# Mutating a nanobody against an Idiomarina plasmid stabilization protein

The target was a plasmid stabilization protein from Idiomarina, possibly a single domain of it.

Target sequence: MKPLTFHPNVAHEVGAAYHWYESHAKGLGDDFFSELEASYKVISEYPEAWPTFYSRFKRYVLNWFPFSIIFSVKGDSIFVIAVINNRRKPGYWHSRAQ

Starting nanobody, numbered sequentially rather than by an antibody scheme: EVQLQASGGGLVQAGGSLRLSCAASGSDFYSYKMAWYRQSPGKERELVAKSIFGLTTYADSVKGRFTISNDAAKNTVDLQMNSLKPEDTAVYYCNAGLLLLYIPGSGNYNVWGQGTQVTVSS

All structures and binding effects described here came from computational prediction, not from laboratory measurement.

## Design 1: L99N and Y102E

L99N and Y102E, both in CDR3, loosened the binder's predicted hold on the target compared with the starting sequence. L99 had rested against target F33. Y102 had lain against target L4, Y40, K41 and S44, with a backbone hydrogen bond to L4. The mutant could not be placed reliably. Trading greasy surface for an amide and a charge probably weakened the packing, though neither mutation could be blamed individually. The starting sequence remained the parent.

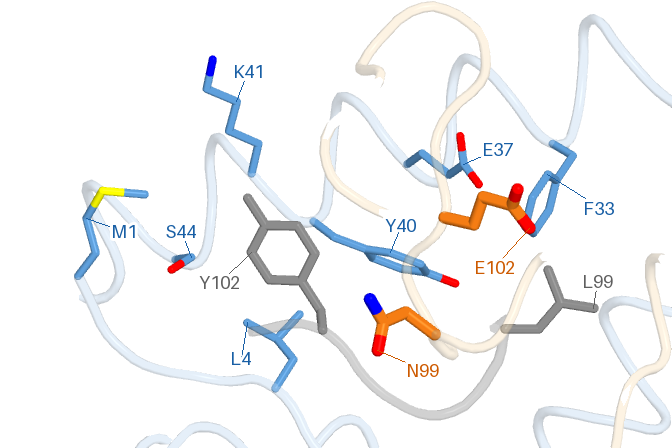
Y102E and L99N laid onto the earlier pose near target L4, F33, Y40 and K41, with old side chains gray, new ones orange and target residues blue. Only one of the repeated predictions is pictured each time, with dashes for its possible hydrogen bonds; only those that persist from model to model count as bonds in the text.

## Design 2: L101F and N108R

For L101F with N108R, the predicted binding verdict was unfavorable. In the parent's CDR3, L101 only grazed target L4 and F6, and N108 made no consistent contact. Both replacements added bulk, and arginine also added a positive charge. No dependable complex emerged, and the sparse original contacts did not explain why. Neither mutation was kept.

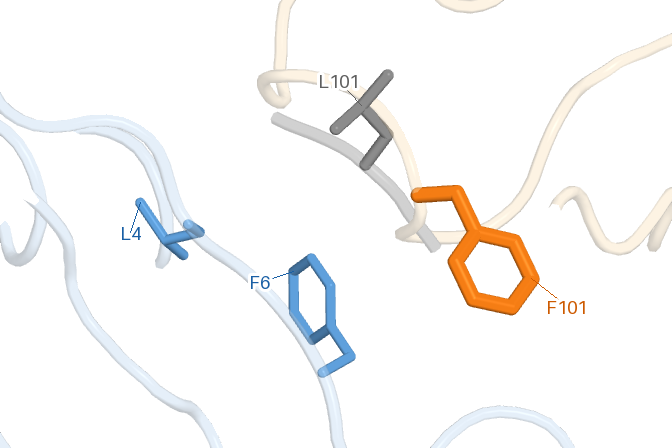
L101F beside target L4 and F6.

## Design 3: F53T

F53T in the binder's CDR2 was expected to lower affinity for the target. F53 had covered V14, G15 and Y18 on a target helix while its backbone hydrogen-bonded to H19. Glycine leaves a flat patch on a helix that suits an aromatic ring. Threonine was probably too small and polar to cover it, and the mutant's position became uncertain.

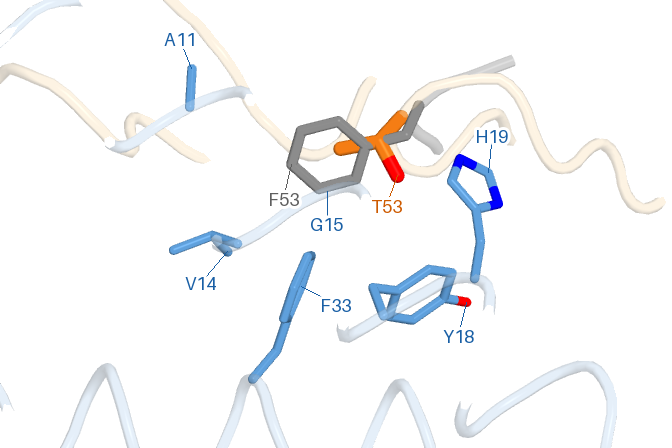
F53T with target V14, G15, Y18 and H19.

## Design 4: L100S

The L100S form of the binder was predicted to grip the target less tightly. In CDR3, L100 had nestled among target F6, V10 and A11, a nonpolar patch where a strand meets a helix. With serine, the model found no convincing arrangement. A short hydroxyl side chain would plausibly leave that patch unfilled.

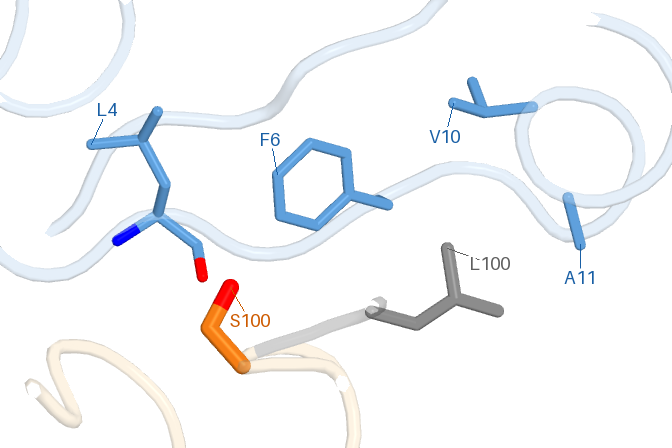
L100S laid onto the earlier pose near target L4, F6, V10 and A11.

## Design 5: L100F

L100F left the binder's modelled hold looser than that of the parent sequence. Phenylalanine preserved the hydrophobic character facing target F6, V10 and A11, yet it too gave no trustworthy pose. Together with the serine result, this suggested that size and shape mattered here, with leucine fitting where a broad, rigid ring did not. L100 stayed.

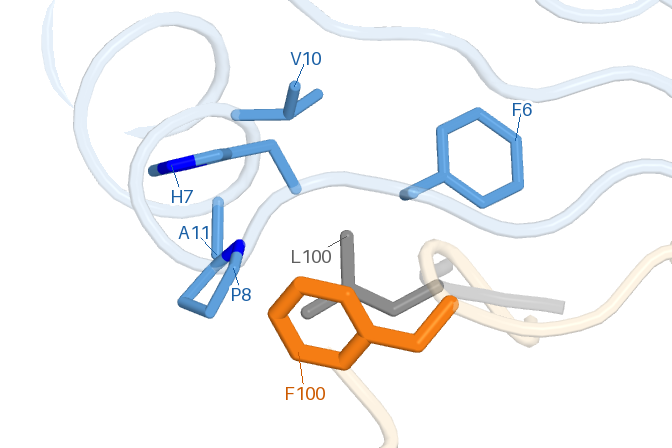
L100F with target F6, V10 and A11.

## Design 6: F53Y

The computed verdict on F53Y was unfavorable. Tyrosine kept the ring that had lain across target V14, G15 and Y18 and added only a hydroxyl, but the complex was no longer well defined. That group may have been crowded, or removed from water without gaining a partner. Since threonine had also fared poorly, the site seemed to prefer a wholly nonpolar ring, and F53 was retained.

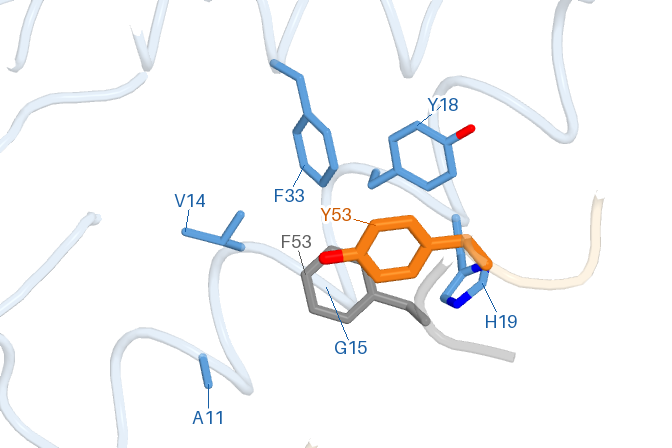
F53Y with target V14, G15, Y18 and F33.

## Design 7: Y102R

Y102R was expected to reduce the binder's affinity. The tyrosine had spanned target L4, Y40, K41 and S44, whereas the arginine mutant had no reliable placement. Arginine is long enough to reach, but it is flexible and would bring a positive charge near target K41. Lost ring packing and charge repulsion were both plausible causes.

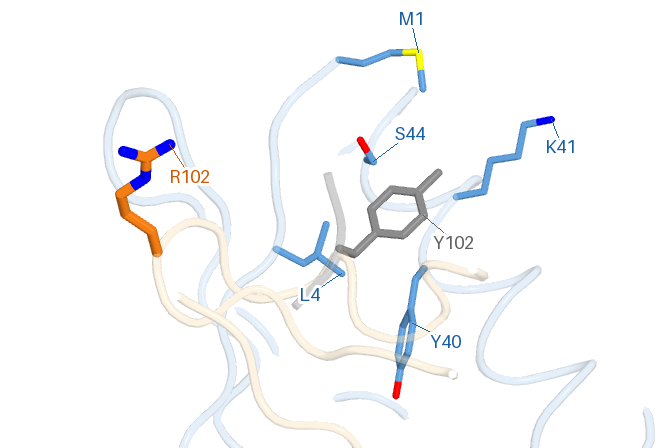
Y102R laid onto the earlier pose near target L4, Y40, K41 and S44.

## Design 8: Y32F and Y102M

The binder carrying Y32F and Y102M gripped less tightly in the prediction. Y32, in CDR1, had touched target A11 and now lost its hydroxyl. Methionine offered an uncharged but flexible substitute for the ring beside target L4 and Y40. The resulting pose was doubtful, and the two effects could not be separated. The parent was still the starting sequence.

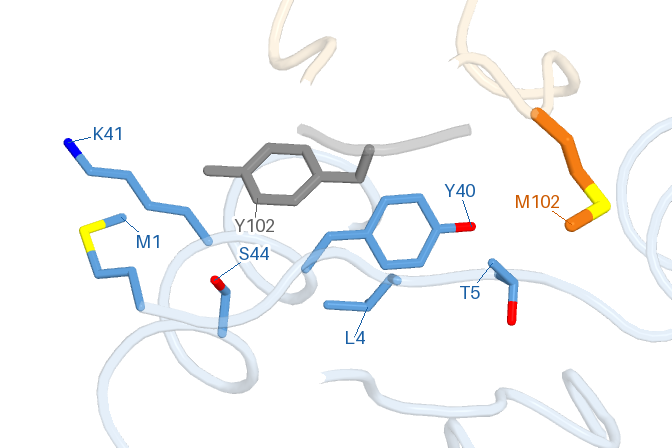
Y102M laid onto the earlier pose near target L4, Y40, K41 and S44.

## Design 9: I52M

I52M tightened the predicted hold relative to the parent sequence. In CDR2, isoleucine had contacted only target Y18, while methionine reached both Y18 and F33. Its longer, unbranched side chain and polarizable sulfur suit aromatic neighbors, which probably helped it bridge these helical residues.

Nearby contacts also rearranged. Binder Y32 gained target F33, binder L99 moved from F33 to A11, and binder L100 lost A11. Binder Y102 picked up target F6. The I52M design became the parent sequence.

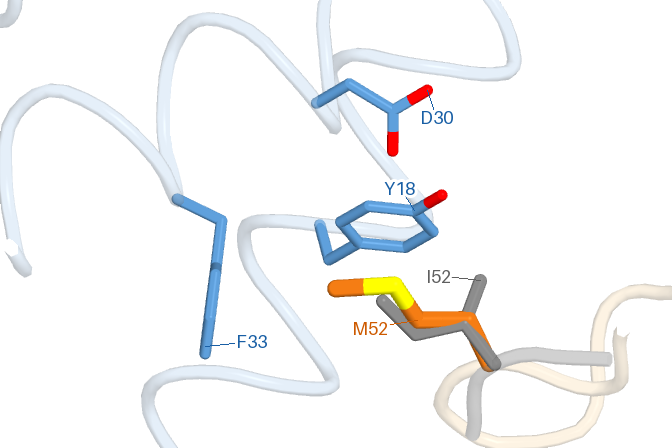
I52M with target Y18, D30 and F33.

## Design 10: Y30F

With Y30F, the predicted binding verdict was neutral. This CDR1 residue leaned on target A11 as either tyrosine or phenylalanine. The ring apparently supplied the contact, with little contribution from the hydroxyl. Offering no clear gain, the mutation was not carried forward.

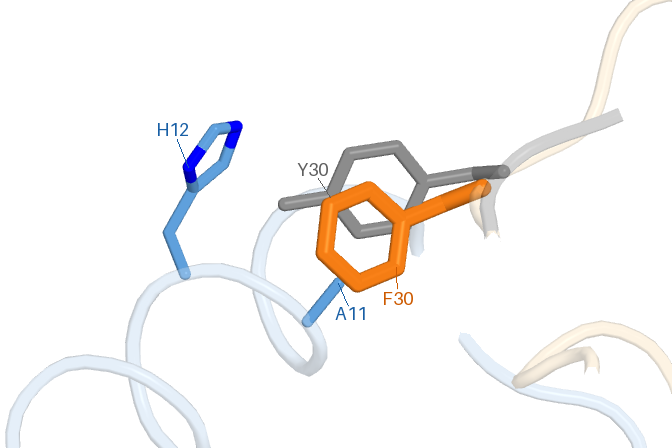
Y30F beside target A11 and H12.

## Design 11: Y102R

Y102R, now made alongside M52, was expected to lower affinity sharply. In this parent, Y102 met target L4, F6, Y40 and K41 and retained its backbone hydrogen bond to L4. Arginine again left the complex unresolved. The largely hydrophobic surroundings and the nearby lysine seemed a poor setting for a positive charge, whichever residue occupied binder position 52.

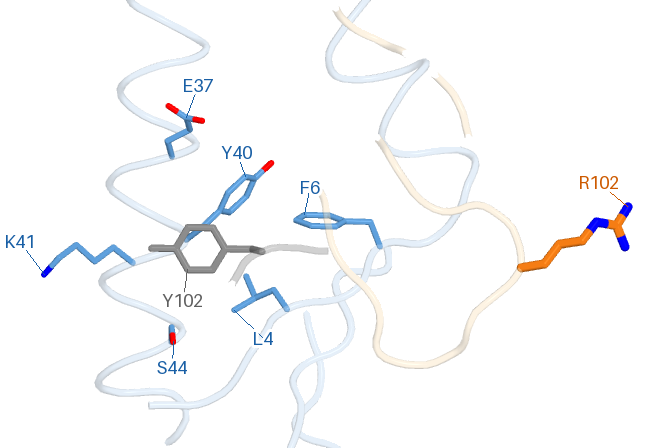
Y102R laid onto the earlier pose near target L4, F6, Y40 and K41.

## Design 12: Y102H and G105V

The Y102H and G105V form was predicted to grip far less tightly, and no credible pose was found. Histidine put a smaller, more polar ring where tyrosine had met target L4, F6, Y40 and K41. Binder G105 had no stable target contact, but valine could have restricted the backbone shapes available to CDR3. Either mutation might have caused the decline.

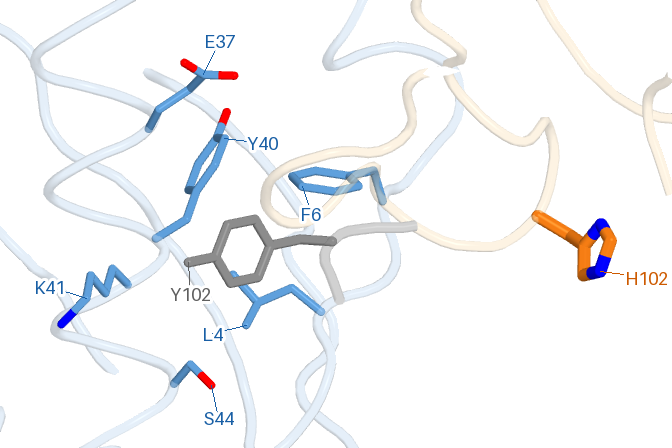
Y102H laid onto the earlier pose near target L4, F6, Y40 and K41.

## Design 13: Y30F and L55I

Y30F with L55I left the computed hold much looser than the parent's. Binder Y30 had touched target A11, and L55 in CDR2 had lain along target Y18, H19 and E22. The double mutant could not be positioned with confidence. Because Y30F alone had been neutral, suspicion fell on L55I or on the combination. The contacts did not explain why exchanging leucine for its isomer should cost so much.

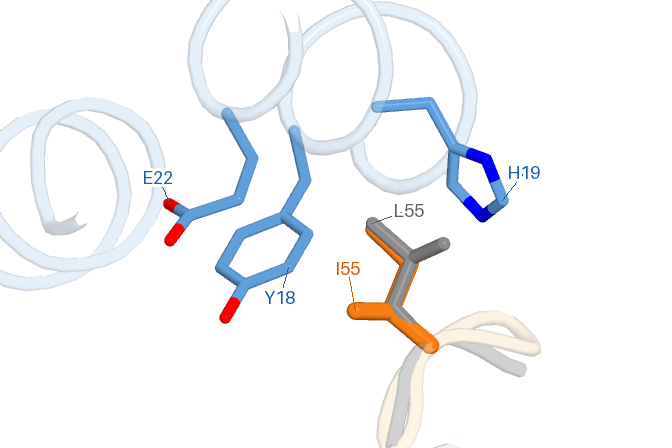
L55I laid onto the earlier pose near target Y18, H19 and E22.

## Design 14: Y102S

The modelled verdict on Y102S was strongly unfavorable. Serine kept a hydroxyl but removed the ring that had contacted target L4, F6, Y40 and K41, and the binder had no clear placement. Serine could in principle still form the backbone hydrogen bond to L4. The result therefore suggested that this pose depended on the large aromatic side chain, consistent with the other replacements at position 102.

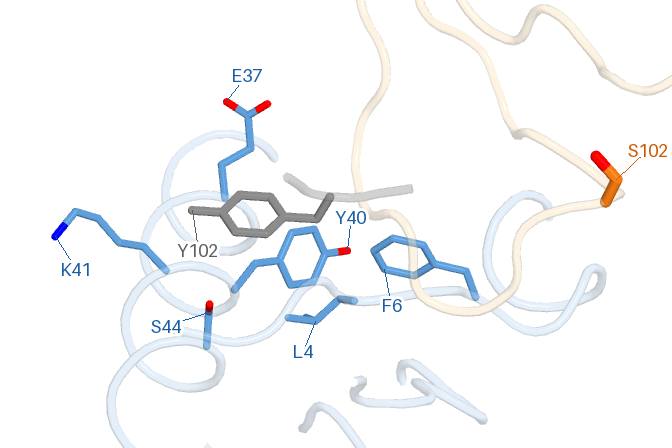
Y102S laid onto the earlier pose near target L4, F6, Y40 and K41.

## Design 15: N108R

N108R was expected to lower affinity substantially. In the M52 parent, binder N108 sat against target E37 and hydrogen-bonded to it. Arginine might seem a natural partner for glutamate, but the mutant yielded no dependable structure. A salt bridge needs suitable geometry as well as opposite charges, and arginine may have been too long for a space that fitted asparagine. The I52M design remained the parent.

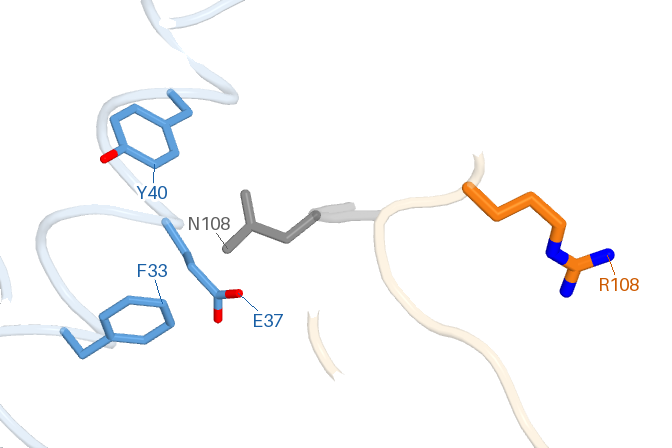
N108R laid onto the earlier pose near target F33, E37 and Y40.

## Design 16: L55V and L99F

The binder with L55V and L99F was predicted to grip the target more tightly. V55 kept the contacts with target Y18 and H19 but did not reach E22. Position 99, which had touched only target A11 as leucine, now engaged F6, A11, V14 and F33. Filling this hydrophobic pocket with a ring was a plausible source of the gain, although neither mutation was tested alone.

The pose also shifted. Binder L101 gained target P8, while binder Y102 lost its packing against L4 and F6 and its backbone hydrogen bond to L4. Contacts that had seemed essential in the earlier arrangement were thus dispensable in this one. Both mutations entered the parent sequence.

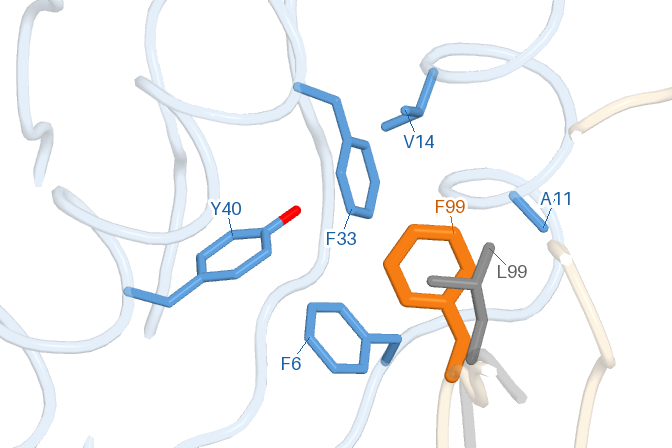
L99F with target F6, A11, V14, F33 and Y40.

## Design 17: F99Y

F99Y made the predicted hold tighter than that of the new parent. Tyrosine preserved the contacts with target F6, A11 and F33, gave up V14, and added V10 and Y40, including a hydrogen bond to Y40. The ring could apparently occupy the nonpolar pocket while its hydroxyl found a polar partner. That partner may explain why the same chemical change helped here but hurt at binder position 53. Y99 was carried forward.

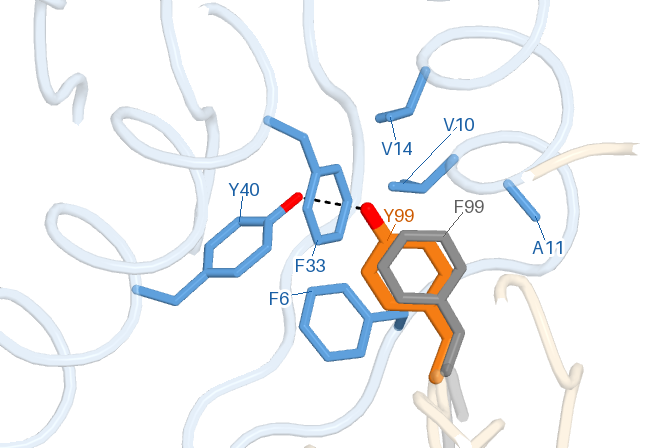
F99Y with target F6, V10, A11, F33 and Y40.

## Design 18: Y109N

For Y109N, the computed binding verdict was markedly unfavorable. In the current parent, this CDR3 tyrosine rested on target L4, whereas asparagine made no lasting contact. The pose moved, and binder F53 lost its backbone hydrogen bond to target H19. Contact between the ring and the leucine may therefore have steadied the whole binder, including CDR2. Y109 was retained.

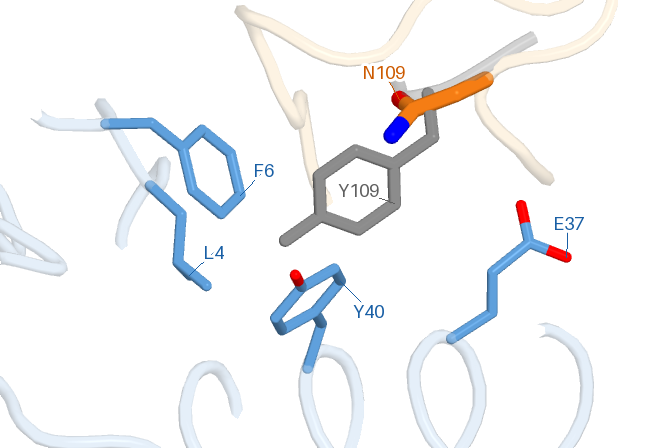
Y109N with target L4, F6, E37 and Y40.

## Design 19: Y99L and L101V

Y99L together with L101V was expected to reduce affinity greatly. Y99 had engaged target F6, V10, A11, F33 and Y40, but leucine kept no consistent contact and could not hydrogen-bond to Y40. L101 had sat against target F6, while the shorter valine only brushed L4 and F6. The backbone hydrogen bond from binder F53 to target H19 also disappeared. Emptying the pocket at position 99 was the likelier cause, though the pair did not isolate it. Both mutations were discarded.

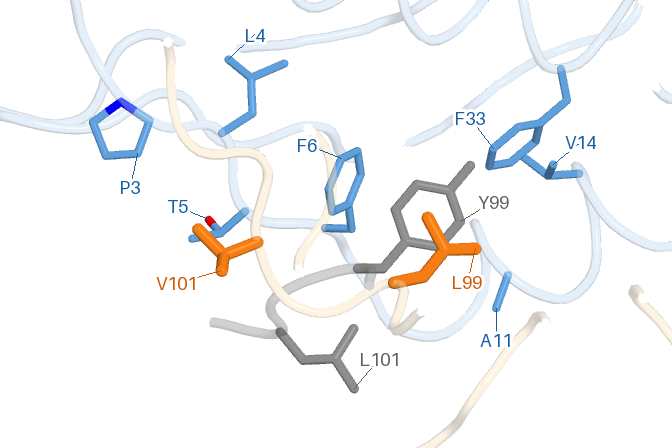
Y99L and L101V with target L4, F6, A11, V14 and F33.

## The resulting sequence

The best overall was design 17, which differed from the start by I52M, L55V and L99Y. It was predicted to bind far better than the starting nanobody, with moderate confidence in the modelled interface.

Final sequence: EVQLQASGGGLVQAGGSLRLSCAASGSDFYSYKMAWYRQSPGKERELVAKSMFGVTTYADSVKGRFTISNDAAKNTVDLQMNSLKPEDTAVYYCNAGLYLLYIPGSGNYNVWGQGTQVTVSS

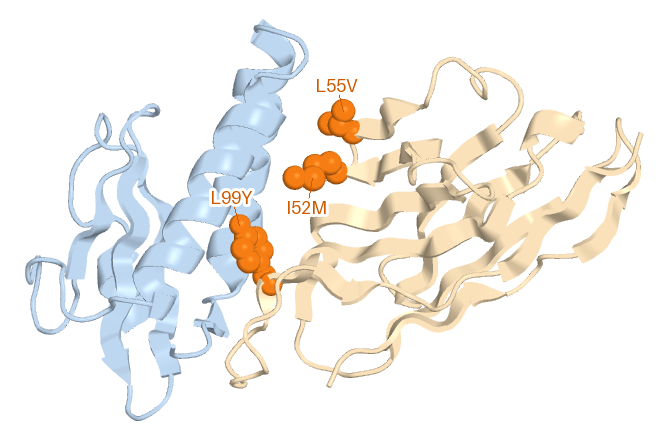
The final complex, with the target pale blue, the binder pale orange and the side chains that differ from the start shown as orange spheres.

## What the predictions favored for this target

The predictions favored well-fitted hydrophobic side chains supported by specific polar contacts. At binder position 99, the preferred residue was tyrosine, with its ring among target F6, V10, A11 and F33 and a hydrogen bond to Y40. In CDR2, flexible M52 bridged target Y18 and F33, nonpolar F53 covered the helix around G15, and V55 touched Y18 and H19. The polar links ran from binder K50 to target D30, from binder Y32 to target E37, and from the binder's F53 backbone to target H19.

Along the target's strands, the final model paired the backbone of binder L100 with F6 and placed binder L101 against the same residue. Binder Y109 covered target L4, binder Y102 met target P8 and F79, and binder P104 lay against target P3, T5 and S77.

The predictions argued against threonine or tyrosine at binder position 53, serine or phenylalanine at 100, arginine or serine at 102, arginine at 108 and asparagine at 109. Isoleucine at 55 and small side chains at 99 were also suspect, though only from paired mutations. Positions 53, 100, 102 and 108 were tested before the pose shifted, so their preferences were less certain for the final arrangement. Overall, the models favored keeping aromatic cover over the target's nonpolar surfaces and adding a polar group only where a partner lay within reach.